Designing a minibinder against ribosomal protein L7ae

A surface that mixes hydrocarbon with charge asks two things of a binder: it must cover the nonpolar side chains while leaving the charged ones with water or a suitable partner. The site considered here, on the 50S ribosomal protein L7ae from Eubacteriales, is such a surface. Every structure and binding effect described below is predicted by a model, and none is an experimental result.

Target sequence: MKVKLINDKFLSLLGLCQKAGKMISGSMQCESAVRSGKVHLLIISEEASEATIDEFTHLCTNRNIPLIITGDKDELGSAIGKHSRTLLAVSDPVFKKLLLKKYQEIQHGGDR

Starting binder, 64 residues: PSEEELMERLTEDELMRVLERVVERMRRKGITPDSEEGARRFYQFYMEEMREELERRRRRRRGR

Co-folded model of the target and the binder:
């Protein structure tokens, strides 16, 4: 099932988030940011290993940080003008709200 | 109007334009978002640009 139009808008929001300086990427950087309370939303590639997903799921659940699993690594990297990325951490509540709203619309339309 | 009220009244395309303008304003002013002041300035611009986008929509409807 393709949700390309919704994914395109979601990816564009990621790009704006990066341009606004409110995106953190990299496994160590994301972990440090989660633990220090800087992260409002964590995004993990669908291609991430189970170990990575488990680690960040526990970290985020313990801190009540929303977590989204979506997109392949190349899509996520390209959205922020970089090469492949496994993890993107959003450090701003406005972008958190907008990204979650868009993601929920994707799920409402195709994934309950 | 509150942030949530403004967000609900804007279309997706309008909101994307709002965010693009906010990002550009911050870049031109050299504002570092990684500070408490930077976060406040981002939110200030965000609210301002949403209000302006609604005003542009109202003018388009009247100007037709």
């Amino acid at each position: 099932m393709k949700v390309k139009l919704i994914n395109d808008k979601f990816l564009s929001l990621l790009g704006l988030c990066q341009k606004a300086g409110k995106m953190i990427s990299g496994s160590m950087q994301c972990e440090s940011a989660v633990r220090s309370g800087k992260v409002h939303l964590l995004i993990i590639s669908e291609e991430a290993s189970e170990a990575t997903i488990d680690e960040f799921t526990h970290l985020c659940t313990n801190r009540n940080i929303p977590l989204i699993i979506t997109g392949d690594k190349d899509e996520l990297g390209s959205a922020i003008g970089k090469h492949s990325r496994t993890l993107l951490a959003v450090s701003d509540p406005v972008f958190k709200k907008l990204l979650l709203k868009k993601y929920q619309e994707i799920q409402h339309g195709g994934d309950r | 109007p509150s942030e949530e009220e403004l967000m609900e009244r804007l279309t997706e395309d309008e909101l994307m334009r709002v965010l693009e303008r906010v990002v550009e304003r911050m870049r031109r002013k050299g504002i570092t978002p990684d500070s408490e002041e930077g976060a406040r300035r981002f939110y200030q611009f965000y609210m301002e640009e949403m209000r302006e986008e609604l005003e542009r929509r109202r003018r388009r409807r009247r100007g037709r």

The target presents L13, L16, A20, V94, F95 and L98 among several lysines and the acidic D92 and E105. The binder meets them mainly with its second and third helices. Each step edits the running best, initially the starting design, and is compared with it.

The first step is M16K, in the binder's second helix, where methionine lies against the target's S12, L13 and L16. The predicted effect is strongly negative, and the edit is dropped. No reliable binding arrangement emerges, probably because a charge placed against leucines loses water without gaining a partner.

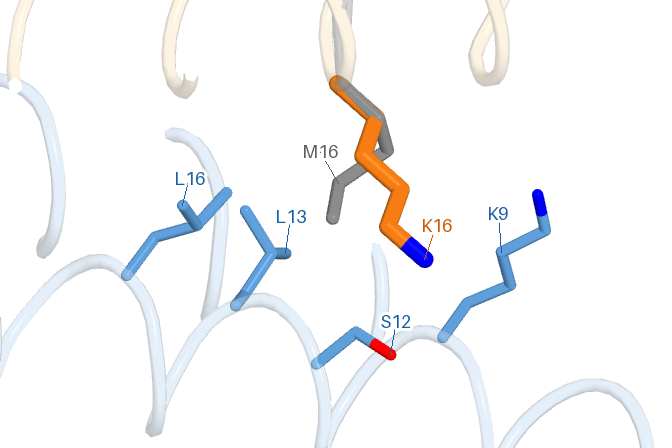
M16K laid onto the earlier design's pose near target K9, S12, L13 and L16, with the old side chain gray, the new one orange and target residues blue. Dashes in these pictures mark polar contacts in a single prediction; a bond that most other predictions lack is treated as absent in the text.

D13N, in the same helix, removes the charge from an aspartate that forms a salt bridge with the target's K9. Predicted binding is essentially unchanged, and D13 stays. Asparagine makes a hydrogen bond to the same lysine, which suggests that the charge matters little here.

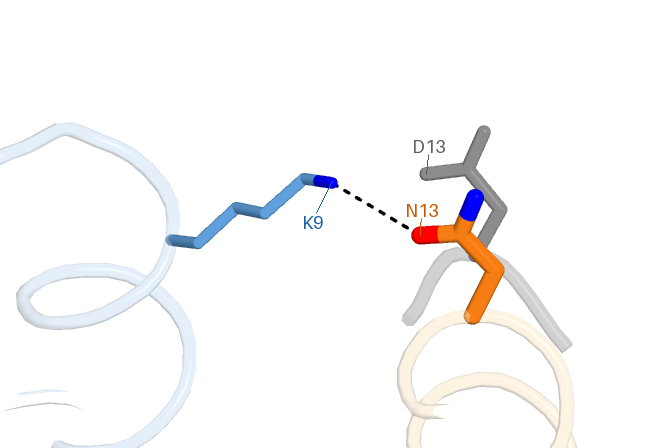
D13N beside the target's K9.

L15Y replaces a second-helix leucine that rests on the target's L98. It is computed to be highly unfavorable and is discarded. The model cannot place this variant with confidence; a rigid ring with a polar tip may fit poorly where two leucines meet.

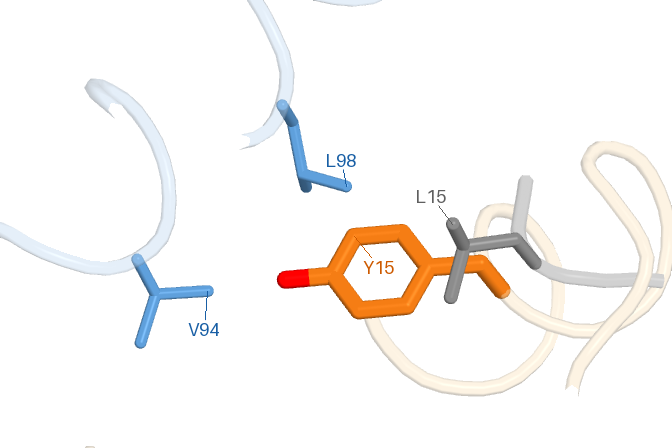
L15Y with the target's V94 and L98.

In the third helix, F42D exchanges a phenylalanine that contacts the target's K22, V94 and F95. Predicted binding is reduced, so F42 remains. The variant's position is uncertain, but a short carboxylate would presumably leave uncovered the nonpolar surface that the ring shields.

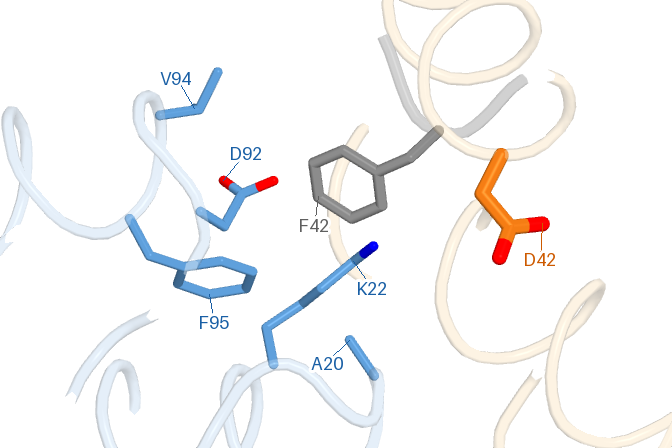
F42D among target residues A20, K22, D92, V94 and F95.

V23L lengthens a second-helix valine that sits against the target's K19 and A20. The predicted effect is negative, and valine is retained. No dependable model of the complex results. Since both residues are hydrophobic, the likely difficulty is leucine's extra reach or different branching.

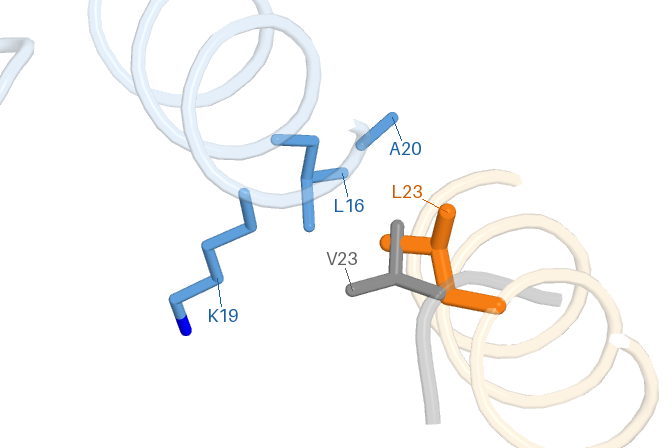
V23L near the target's L16, K19 and A20.

L19F puts an aromatic ring at the second-helix position that touches the target's L16, F95 and L98. Predicted binding is sharply reduced, and the edit is set aside. The binder has no well-defined placement, perhaps because the ring is too broad for the space among these side chains.

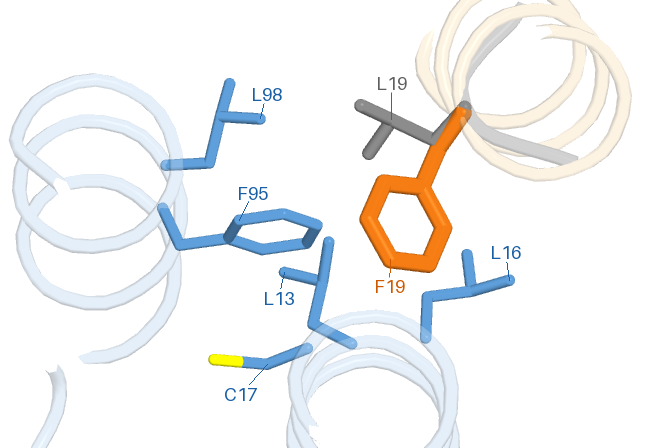
L19F laid onto the earlier design's pose, with target L13, L16, C17, F95 and L98.

The next step combines L19P, at that same leucine, with P33A, at a binder loop proline that contacts the target's A20 and G21. The pair is computed to be very unfavorable, and neither edit is kept. The docking is again uncertain. Proline lacks a backbone NH and could disrupt the second helix, although its effect cannot be separated from that of P33A.

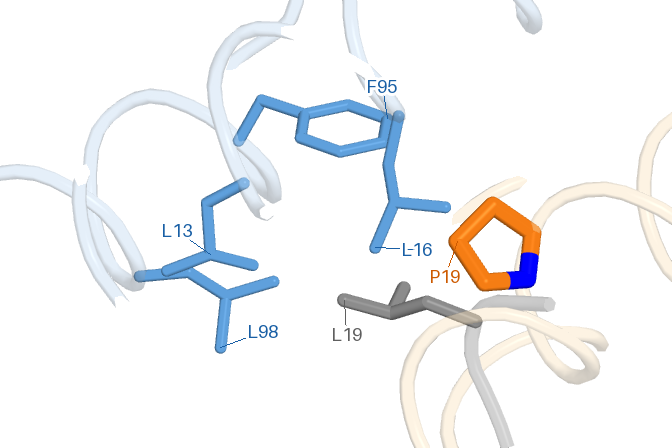
L19P with the target's L13, L16, F95 and L98.

L19Y tries tyrosine in place of the leucine that meets the target's L16, F95 and L98. The predicted effect is large and negative, so L19 stays. As with phenylalanine, no trustworthy arrangement is found, which points to ring bulk more than to the hydroxyl.

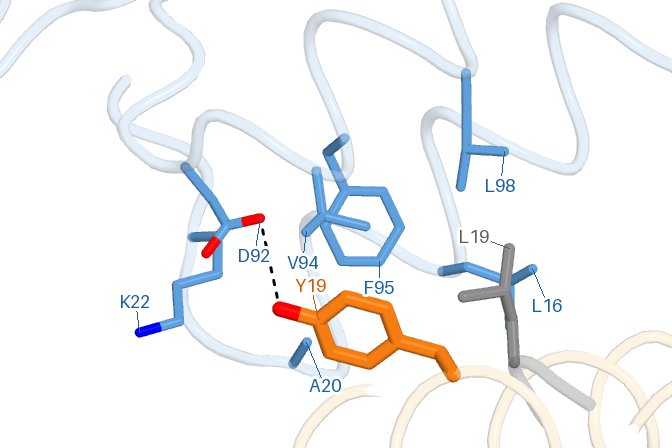
L19Y among target residues L16, A20, K22, D92, V94, F95 and L98.

A39H enlarges a third-helix alanine that only grazes the target's K22. Predicted binding is improved, and this variant becomes the running best. Histidine lies along K22 and hydrogen bonds to it, while the binder's P33 trades contact with the target's G21 for K19. An uncharged imidazole can accept a hydrogen bond from lysine, which plausibly explains the gain.

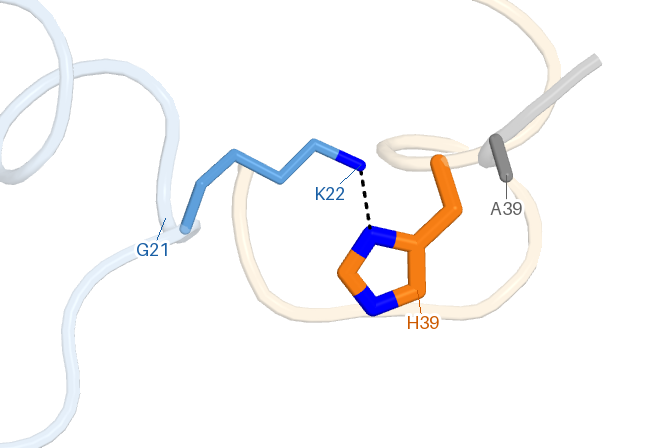
A39H beside the target's G21 and K22.

H39F then replaces that histidine, the partner of the target's K22, with phenylalanine. This is computed to be strongly unfavorable, and H39 is kept. The variant cannot be positioned reliably. Alanine also lacked the hydrogen bond, so the larger, wholly nonpolar ring may carry a further cost by crowding the lysine.

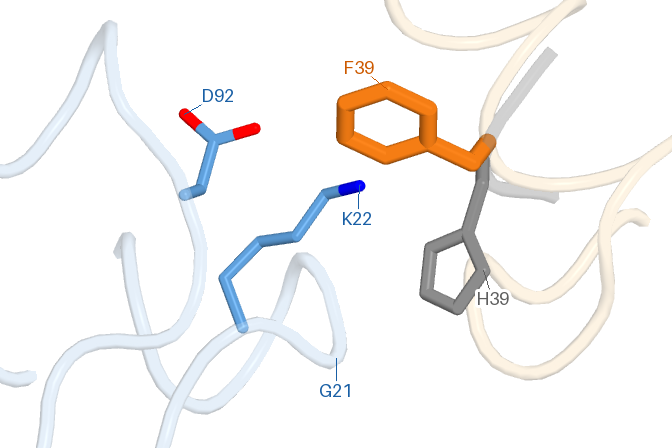
H39F laid onto the earlier design's pose, with target G21, K22 and D92.

E8N and M16I are made together. The binder's E8, in the first helix, has no steady target contact, while its M16 now touches the target's L13 and L16. Predicted binding is greatly improved, and both edits enter the running best. N8 just brushes the target's K97, and I16 packs against L13 and L98. Elsewhere, the binder's M7 loses contact with K97, its D13 loses the bridge to K9, and its H39 keeps the hydrogen bond to K22 without the packing. A compact hydrocarbon may suit the target's leucines, but neither edit is tested alone, so the credit belongs to the pair.

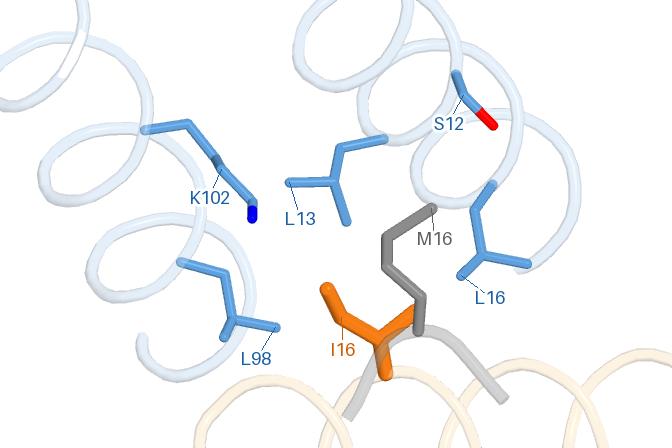
M16I with the target's S12, L13, L16, L98 and K102.

Y46K replaces a third-helix tyrosine that leans on the target's V94. The predicted effect is positive, and the edit is carried forward. Lysine preserves the V94 contact and adds a salt bridge to the target's D92, so its hydrocarbon stem and charged tip both appear useful. The binder's M7 also gains packing with the target's P93 and a backbone hydrogen bond with K97, although the binder's E3 comes close to the like-charged D92.

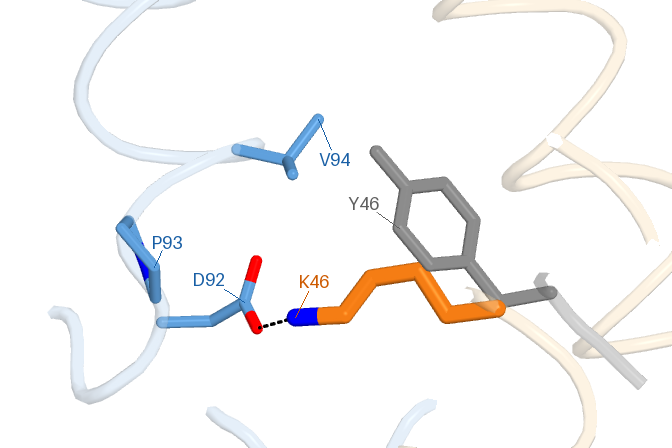
Y46K near the target's D92, P93 and V94.

D34I changes a binder loop aspartate that scarcely reaches the target's G21. The computed effect is about neutral, and the running best stands. Isoleucine is equally distant and seems to find little to cover, while the neighboring P33 loses its contacts with the target's K19 and A20.

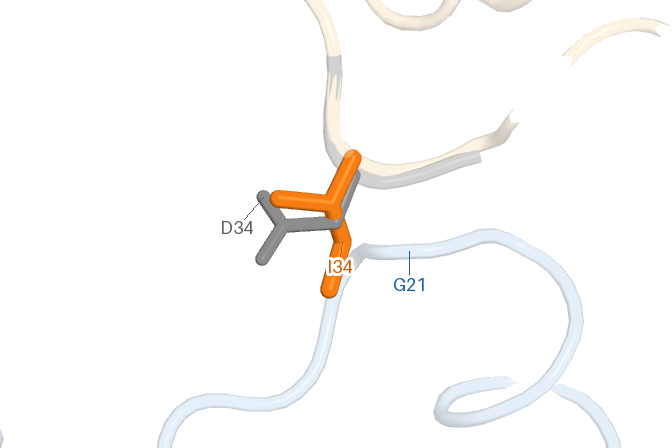
D34I beside the target's G21.

N8L alters the first-helix asparagine at the fringe of the target's K97. Predicted binding hardly moves, so N8 remains. Leucine makes the same glancing contact, suggesting that this position is too peripheral for added hydrocarbon to help.

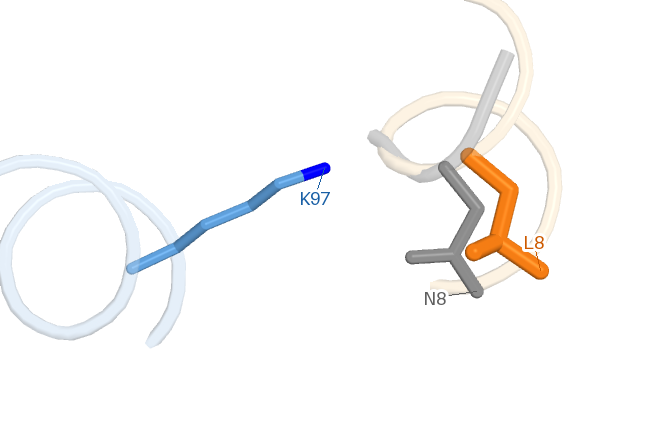
N8L beside the target's K97.

E12L and F42Y share a step. In the second helix, E12 touches the target's L98 and K101, bridges to K102 and lies near the like-charged E105; the binder's F42 now contacts A20, K22, D92 and F95. Predicted binding is about the same, and neither edit is adopted. L12 gives up both charge interactions and packs on K97, L98 and K101. Y42 keeps the ring's contacts and adds a hydrogen bond to D92, while the binder's P33 leaves A20. Gains and losses may cancel, or both edits may matter little.

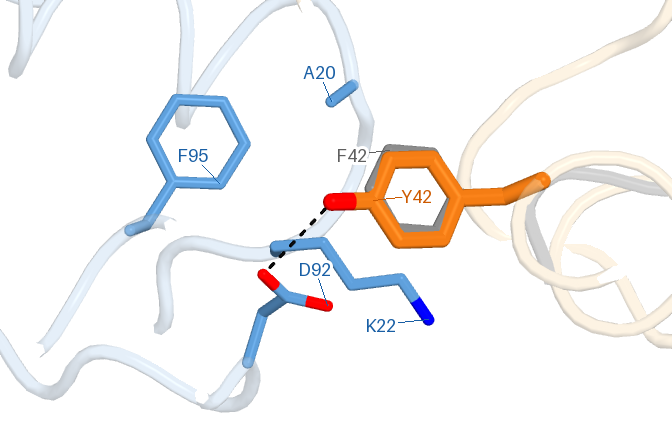
F42Y among the target's A20, K22, D92 and F95.

L19M replaces the second-helix leucine, which by now rests on the target's V94 and F95. There is no clear change in predicted binding, and leucine is retained. Methionine makes the same contacts, probably because its flexible chain adapts to a space that the aromatic rings do not fit.

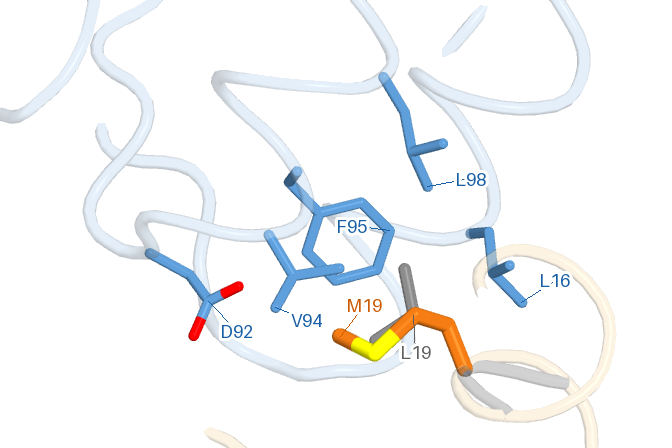
L19M with the target's L16, D92, V94, F95 and L98.

The best design overall carries E8N, M16I, A39H and Y46K. Its predicted binding is much better than that of the starting design, and its interface is modelled with confidence.

Final binder: PSEEELMNRLTEDELIRVLERVVERMRRKGITPDSEEGHRRFYQFKMEEMREELERRRRRRRGR

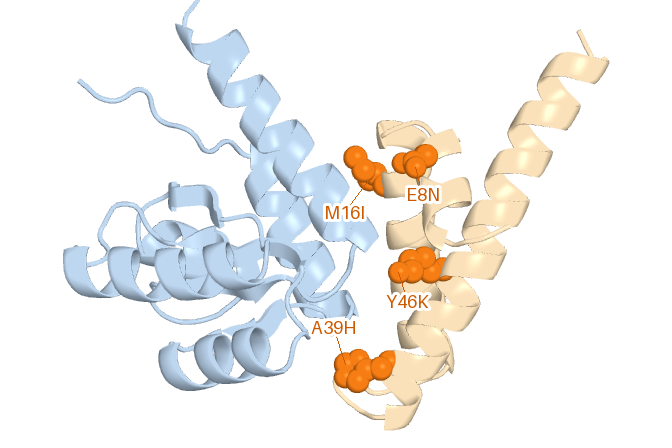
The final complex, with the target pale blue, the binder pale orange and the side chains that differ from the start as orange spheres.

The predictions favor a binder whose second helix brings aliphatic side chains of moderate size to the target's nonpolar patch. These are leucine at 15 against V94, K97 and L98; isoleucine at 16 against L98, supported only together with N8; leucine or methionine at 19 against V94 and F95; and valine at 23 against L16, K19 and A20. From the third helix, they favor an aromatic ring at 42 over A20 and F95, histidine at 39 to hydrogen bond with K22, and lysine at 46 to cover V94 and pair with D92. Binder positions 8, 13 and 34 appear tolerant of the edits tried. The predictions weigh against lysine at 16, aspartate at 42, aromatic rings at 15 or 19, leucine at 23, phenylalanine at 39 and, with less certainty, proline within the second helix.